Student: The target is a HAD family hydrolase from Rhodobacterales: MIKKPKLVIMDLDGTLVDSQEFIISATTVAFRDEGLKVPKRENILSIIGLSLTEAFRVLNKDLNEKQIKKLISAFKNCYNTFNQEQLISPLYENAKNFLENLKRNEEIILAIATGKGLKGLLQILKAHNLESFFSKLQTSDFYPSKPDPTMLVSLMKTLKIKTEDAVMVGDTDFDISMAHRAGIKSIGVLWGYHSISRIKLMKPTAIVENFADLEQKINELFRG

The starting design is an 87-residue minibinder: MRDKLEEFLEENVDDPLIYYILEIKIDQAADEIEDPEENSEEEYQETIQEAFKIAFKILVEDLSEEEEEEAEEKLEALFEKLLKYLQ

Where do they meet?

Tutor: Mainly along the binder's second helix. Its L17, Y20, I21, I24 and K25 cover a hydrophobic patch made of the target's L118, L122, L137 and F142. Its E23, D27, Q28 and D31 meet a more polar edge, including the target's K136, Y143, S154 and T158. Any residue numbered above 100 is the target's. All structures and binding outcomes here are computed predictions, not measurements.

Student: Binder R2 grazes T158, while I24 and K25 rest on F142. What does R2H/I24L/K25P do to binding?

Tutor: Predicted binding weakens, and no reliable pose emerges. Proline may disrupt the main binding helix, though the three changes can't be separated. The starting design remains the current lead.

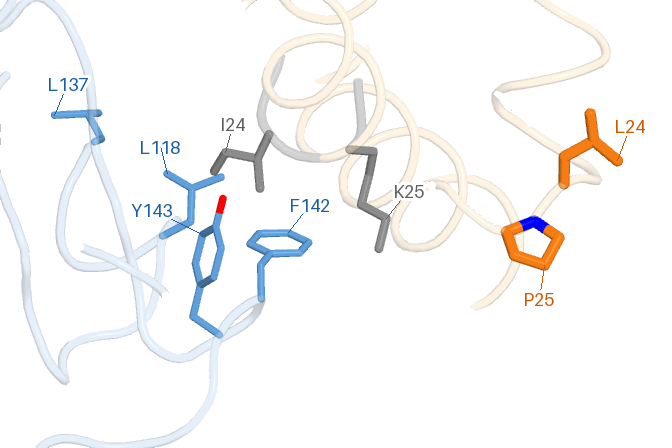
I24L and K25P overlaid on the earlier pose near L118, L137, F142 and Y143, with old side chains gray, new ones orange and target residues blue. The close-ups each come from a single predicted structure, whose polar contacts are dashed; some don't hold up in repeat predictions, and the text doesn't count them.

Student: E23 lies against K136 and forms a salt bridge with it. Is E23L worth synthesizing for tighter binding?

Tutor: No, it is predicted to bind worse, with no well-defined placement. Leucine cannot pair with lysine's charge, which suggests that the salt bridge matters.

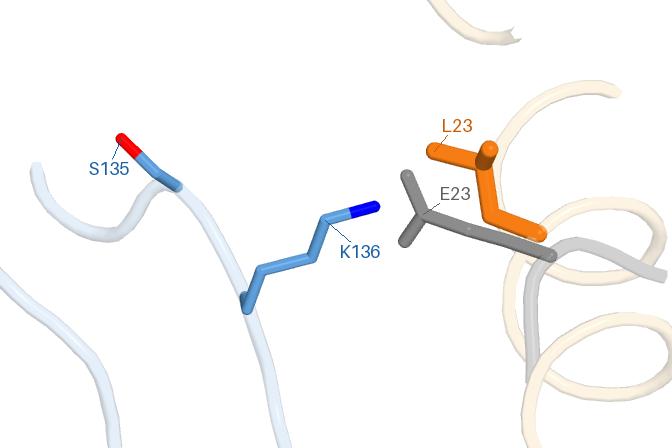
E23L overlaid on the earlier pose, beside target S135 and K136.

Student: Would E23D/I54K/I58V tighten or loosen the grip? E23 pairs with K136, and in the third helix I58 touches F142 while I54 has no steady contact.

Tutor: Tighten it, by prediction, so this becomes the current lead. D23 keeps the salt bridge, V58 still meets F142, and K54 finds no steady partner. I21 slips off F142. These contacts don't explain the gain or single out a change.

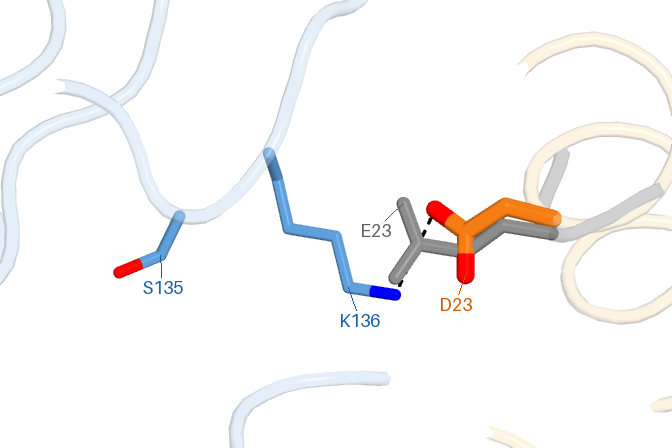
E23D beside target S135 and K136.

Student: L5 has no stable target contact, and D27 bridges to K136 and touches T158. What follows from L5V/D27N?

Tutor: Modelled binding strengthens, and both changes carry forward. V5 stays off the target. N27 keeps T158 but gives up the salt bridge, while binder E6 forms one with K136. That lysine may be better served by E6 and D23, though neither change is isolated.

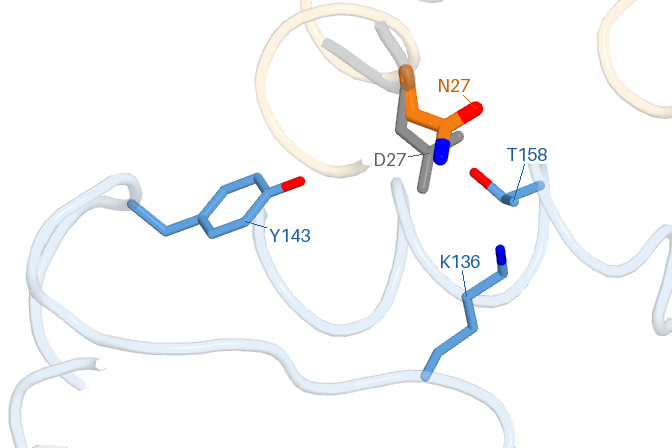
D27N among target K136, Y143 and T158.

Student: Y20 covers L118, L122 and L137, K25 touches F142, and D62 brushes K119. Is Y20L/K25P/D62Q worth making?

Tutor: No, the prediction is weaker binding. The pose shifts: L20 meets E131, K136 and L137, L17 leaves L118, and R2 nears the like-charged K157. P25 and Q62 keep the old contacts. Losing the aromatic ring or straining the helix could each be responsible.

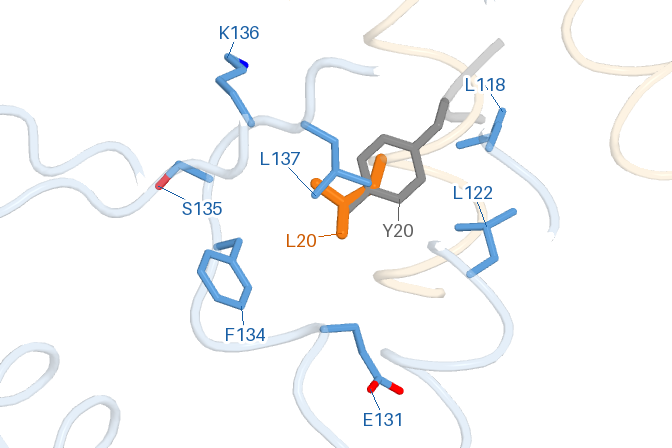
Y20L with target L118, L122, E131, F134, S135, K136 and L137.

Student: In the current lead, R2 hydrogen-bonds to T158, N27 touches it, and L17 lies across L118, K119 and L122. Does R2K/L17G/N27T tighten or loosen the hold?

Tutor: It is expected to loosen it greatly, and the binder has no convincing pose. Glycine removes a hydrophobic side chain and favors helices poorly, making it a plausible cause, but the other changes may contribute.

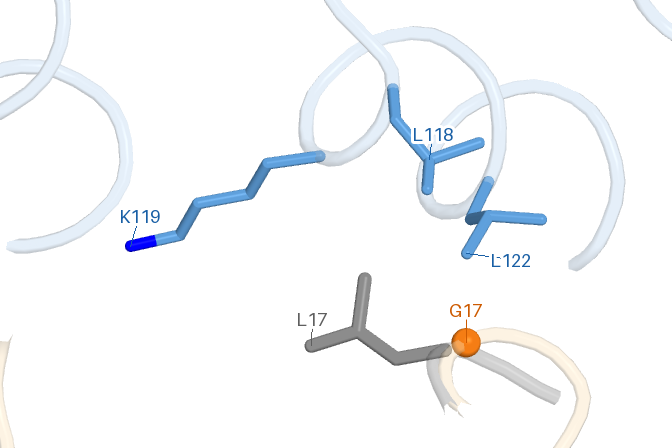
L17G near target L118, K119 and L122.

Student: K25 sits against F142. How does K25A affect binding?

Tutor: Predicted binding strengthens, giving a new current lead. A25 still touches F142. K54 now reaches that ring too, V58 meets D141 and D31 meets K157, though I24 leaves Y143. A small, helix-friendly residue probably lets its neighbors settle closer.

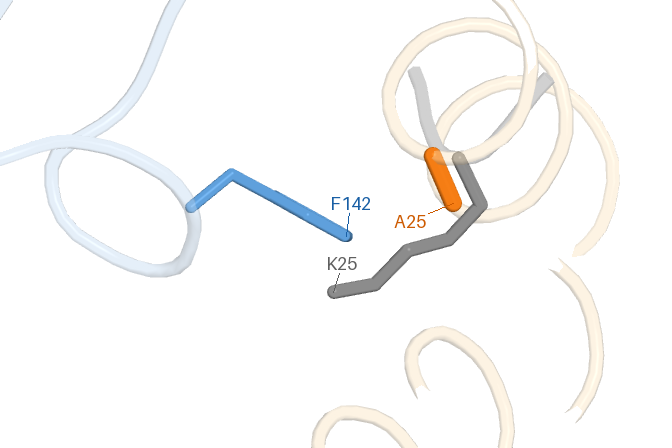
K25A beside target F142.

Student: Q28 hydrogen-bonds to the backbone of F142 and leans on Y143. Is Q28K worth synthesizing?

Tutor: Probably not; computed binding is about the same, so Q28 stays. K28 loses the hydrogen bond but lies along both F142 and Y143, which may compensate.

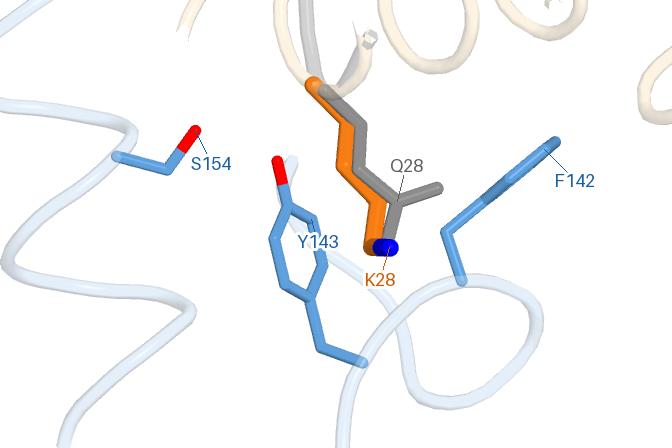
Q28K with target F142, Y143 and S154.

Student: Y20 spans the target's three leucines, K54 touches F142, and E43 has no lasting contact. Which way does Y20E/E43F/K54I move the grip?

Tutor: Toward much looser, in the model. E20 only skims L122, I54 touches F142, and F43 stays clear. The pose shifts, gaining an E34 salt bridge to K157 but breaking R2's link to T158 and E6's to K136. I suspect the charge replacing a ring on the hydrophobic patch, though it isn't tested alone.

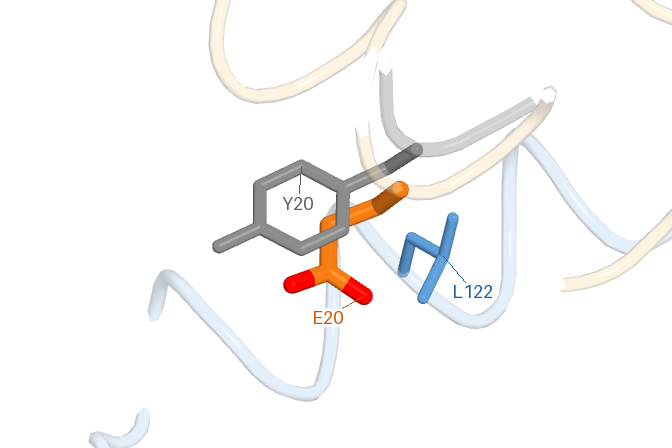
Y20E near target L122, with the old binder overlaid on the new pose.

Student: And K54N alone, given that K54 rests on F142?

Tutor: Predicted binding is essentially unchanged, and K54 stays. N54 hardly reaches F142, while I24 picks up L137. The contact from position 54 seems dispensable.

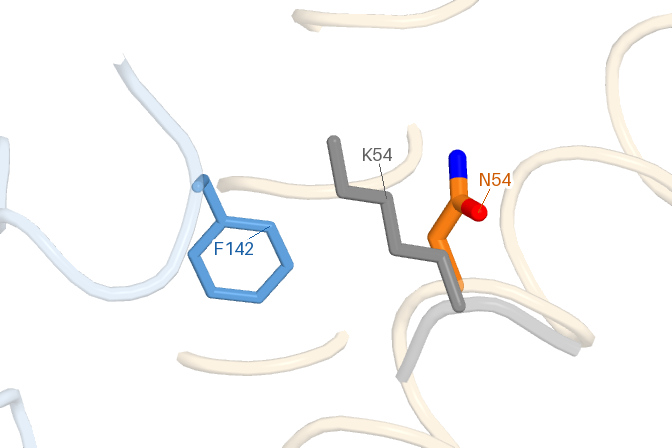
K54N beside target F142.

Student: D23 pairs with K136, and Q28 holds the F142 backbone and Y143. Is D23W/Q28I a candidate for tighter binding?

Tutor: No, it is predicted to bind far worse, without a dependable pose. Tryptophan removes the acid facing K136, as leucine did, and isoleucine's side chain cannot hydrogen-bond. Either could contribute.

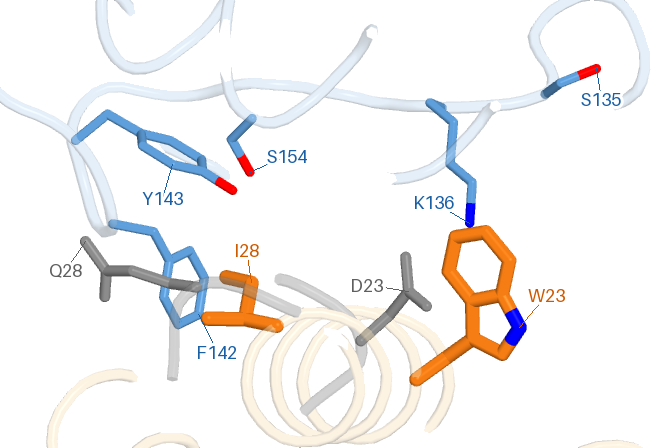
Q28I and D23W with target S135, K136, F142, Y143 and S154.

Student: E6 bridges to K136, I24 touches F142, and Q28 engages F142 and Y143. Would E6D/I24F/Q28I tighten or loosen things?

Tutor: Loosen them considerably, the model says. D6 keeps the bridge, and F24 spreads over L118, L137, Q138, F142 and Y143. But I28 keeps only nonpolar contact with F142, I21 leaves L118, A25 leaves F142, and R2 loses its T158 hydrogen bond and nears K136. The larger ring may displace its neighbors, though Q28I is also suspect.

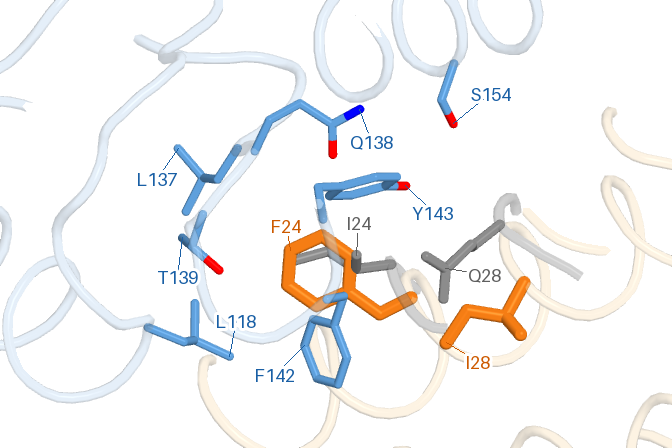
I24F and Q28I with target L118, L137, Q138, T139, F142, Y143 and S154.

Student: Y20 covers the leucines, I24 meets F142, and D31 hydrogen-bonds to S154 and touches K157. What is the effect of Y20Q/I24V/D31E?

Tutor: Computed binding becomes much weaker. All three keep those partners and V24 adds Y143, though R2 loses its hydrogen bond to T158. The contacts explain little; perhaps glutamine and valine bury less hydrophobic surface.

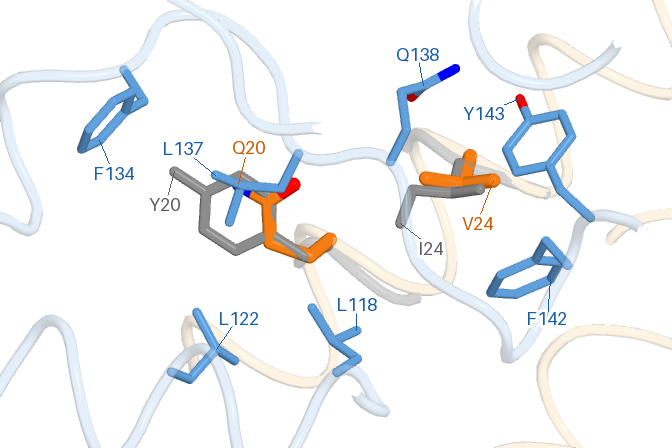
Y20Q and I24V with target L118, L122, F134, L137, Q138, F142 and Y143.

Student: R2 hydrogen-bonds to T158, N27 lies against it, and P16 brushes L122. Should I make R2E/P16V/N27H?

Tutor: No, it is expected to bind worse. V16 sits more fully on L122, H27 keeps T158, and D31 gains a backbone hydrogen bond with K157. However, E2 has no steady contact and K54 leaves F142. Losing arginine's hold on T158 may be part of the cost.

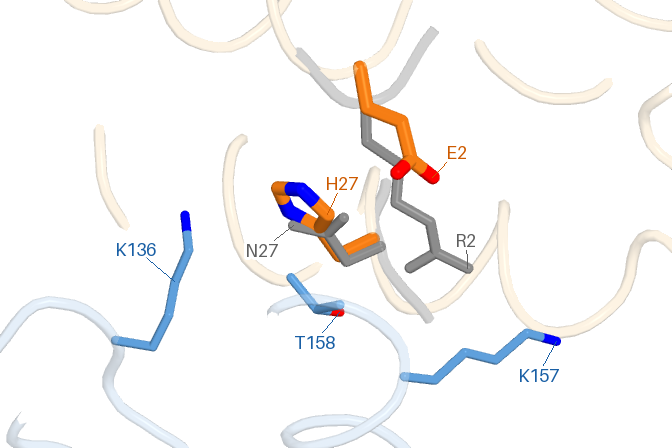
N27H and R2E near target K136, K157 and T158.

Student: D31 bonds to S154 and touches K157. Does D31E by itself tighten or loosen the grip?

Tutor: It loosens the predicted grip. E31 keeps S154 but not K157, and although I24 gains Y143, R2's hydrogen bond to T158 disappears. That bond also broke in the earlier variant containing E31, so the longer acid may nudge this edge out of position.

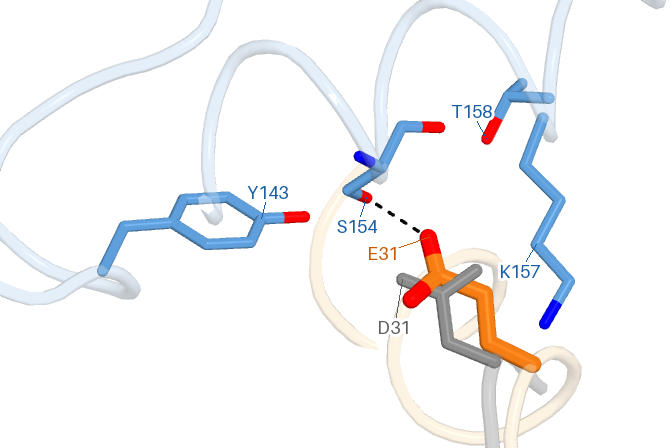
D31E with target Y143, S154, K157 and T158.

Student: I21 contacts L118 and F142, and A25 contacts F142. What does I21K/A25P do?

Tutor: Modelled binding falls sharply. K21 scarcely reaches either partner. P25 keeps F142, but K54 and V58 lose it. A charge beside the hydrophobic patch and a proline within the helix are both plausible causes.

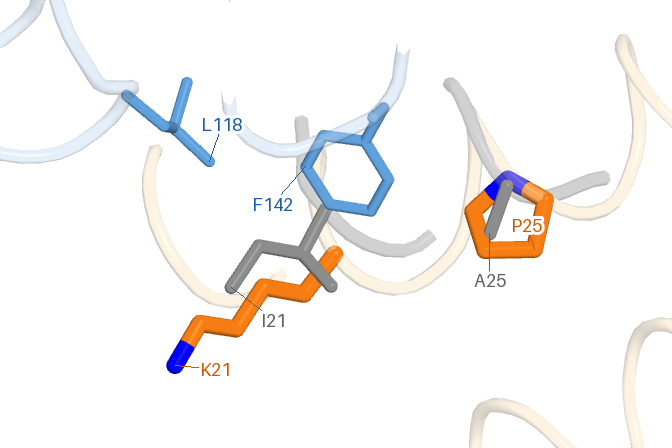
I21K and A25P beside target L118 and F142.

Student: Is I21A worth synthesizing, starting from that same isoleucine against L118 and F142?

Tutor: Yes, likely: it is predicted to bind better and becomes the current lead. A21 only grazes those residues, but I24 gains L137, and E61 forms a backbone hydrogen bond with K119. Less bulk probably lets the binder seat better. It also suggests that lost contact at position 21 was not itself the trouble with I21K/A25P.

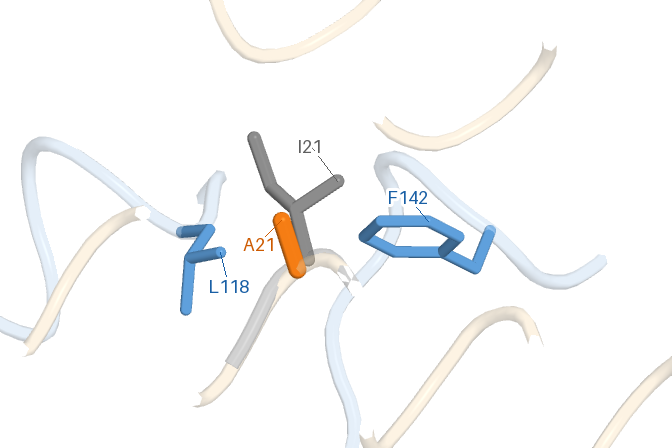
I21A beside target L118 and F142.

Student: Which design comes out best overall?

Tutor: That one, which carries L5V/I21A/E23D/K25A/D27N/I54K/I58V. It has a confidently modelled interface and is predicted to bind far better than the start. Its sequence is: MRDKVEEFLEENVDDPLIYYALDIAINQAADEIEDPEENSEEEYQETIQEAFKKAFKVLVEDLSEEEEEEAEEKLEALFEKLLKYLQ

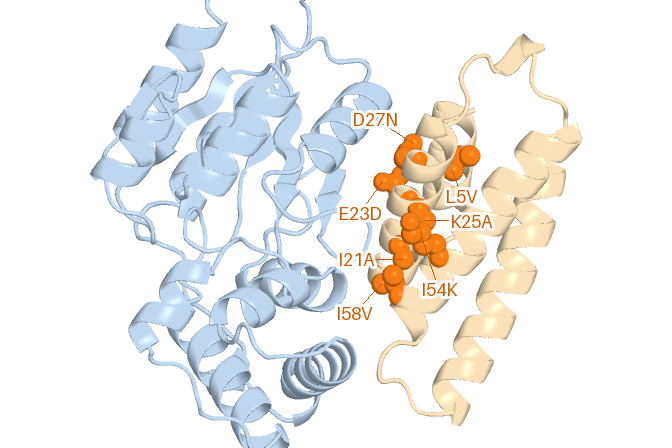
The final complex, with the target pale blue, the binder pale orange and side chains that differ from the start as orange spheres.

Student: So what does this target want from a binder?

Tutor: The predictions favor a hydrophobic face of L17, Y20 and I24 over the target's L118, L122, L137 and F142, with V58 alongside. Every variant replacing one of those three fares worse, though always with other changes present. Single changes support small alanines at 21 and 25, so more side-chain contact is not always better.

Around that face, they favor acids at 6 and 23 for K136, a short aspartate at 31 for S154 and K157, and R2 and N27 against T158. The final model also pairs binder D3 with target K160, and binder E61 with target K76. Position 28 accepts glutamine or lysine, and 54 lysine or asparagine.

They argue against a hydrophobic residue at 23 and glutamate at 31. On evidence from combined changes only, they also disfavor proline at 25, glycine at 17, isoleucine at 28, phenylalanine at 24 and charges at 20 or 21.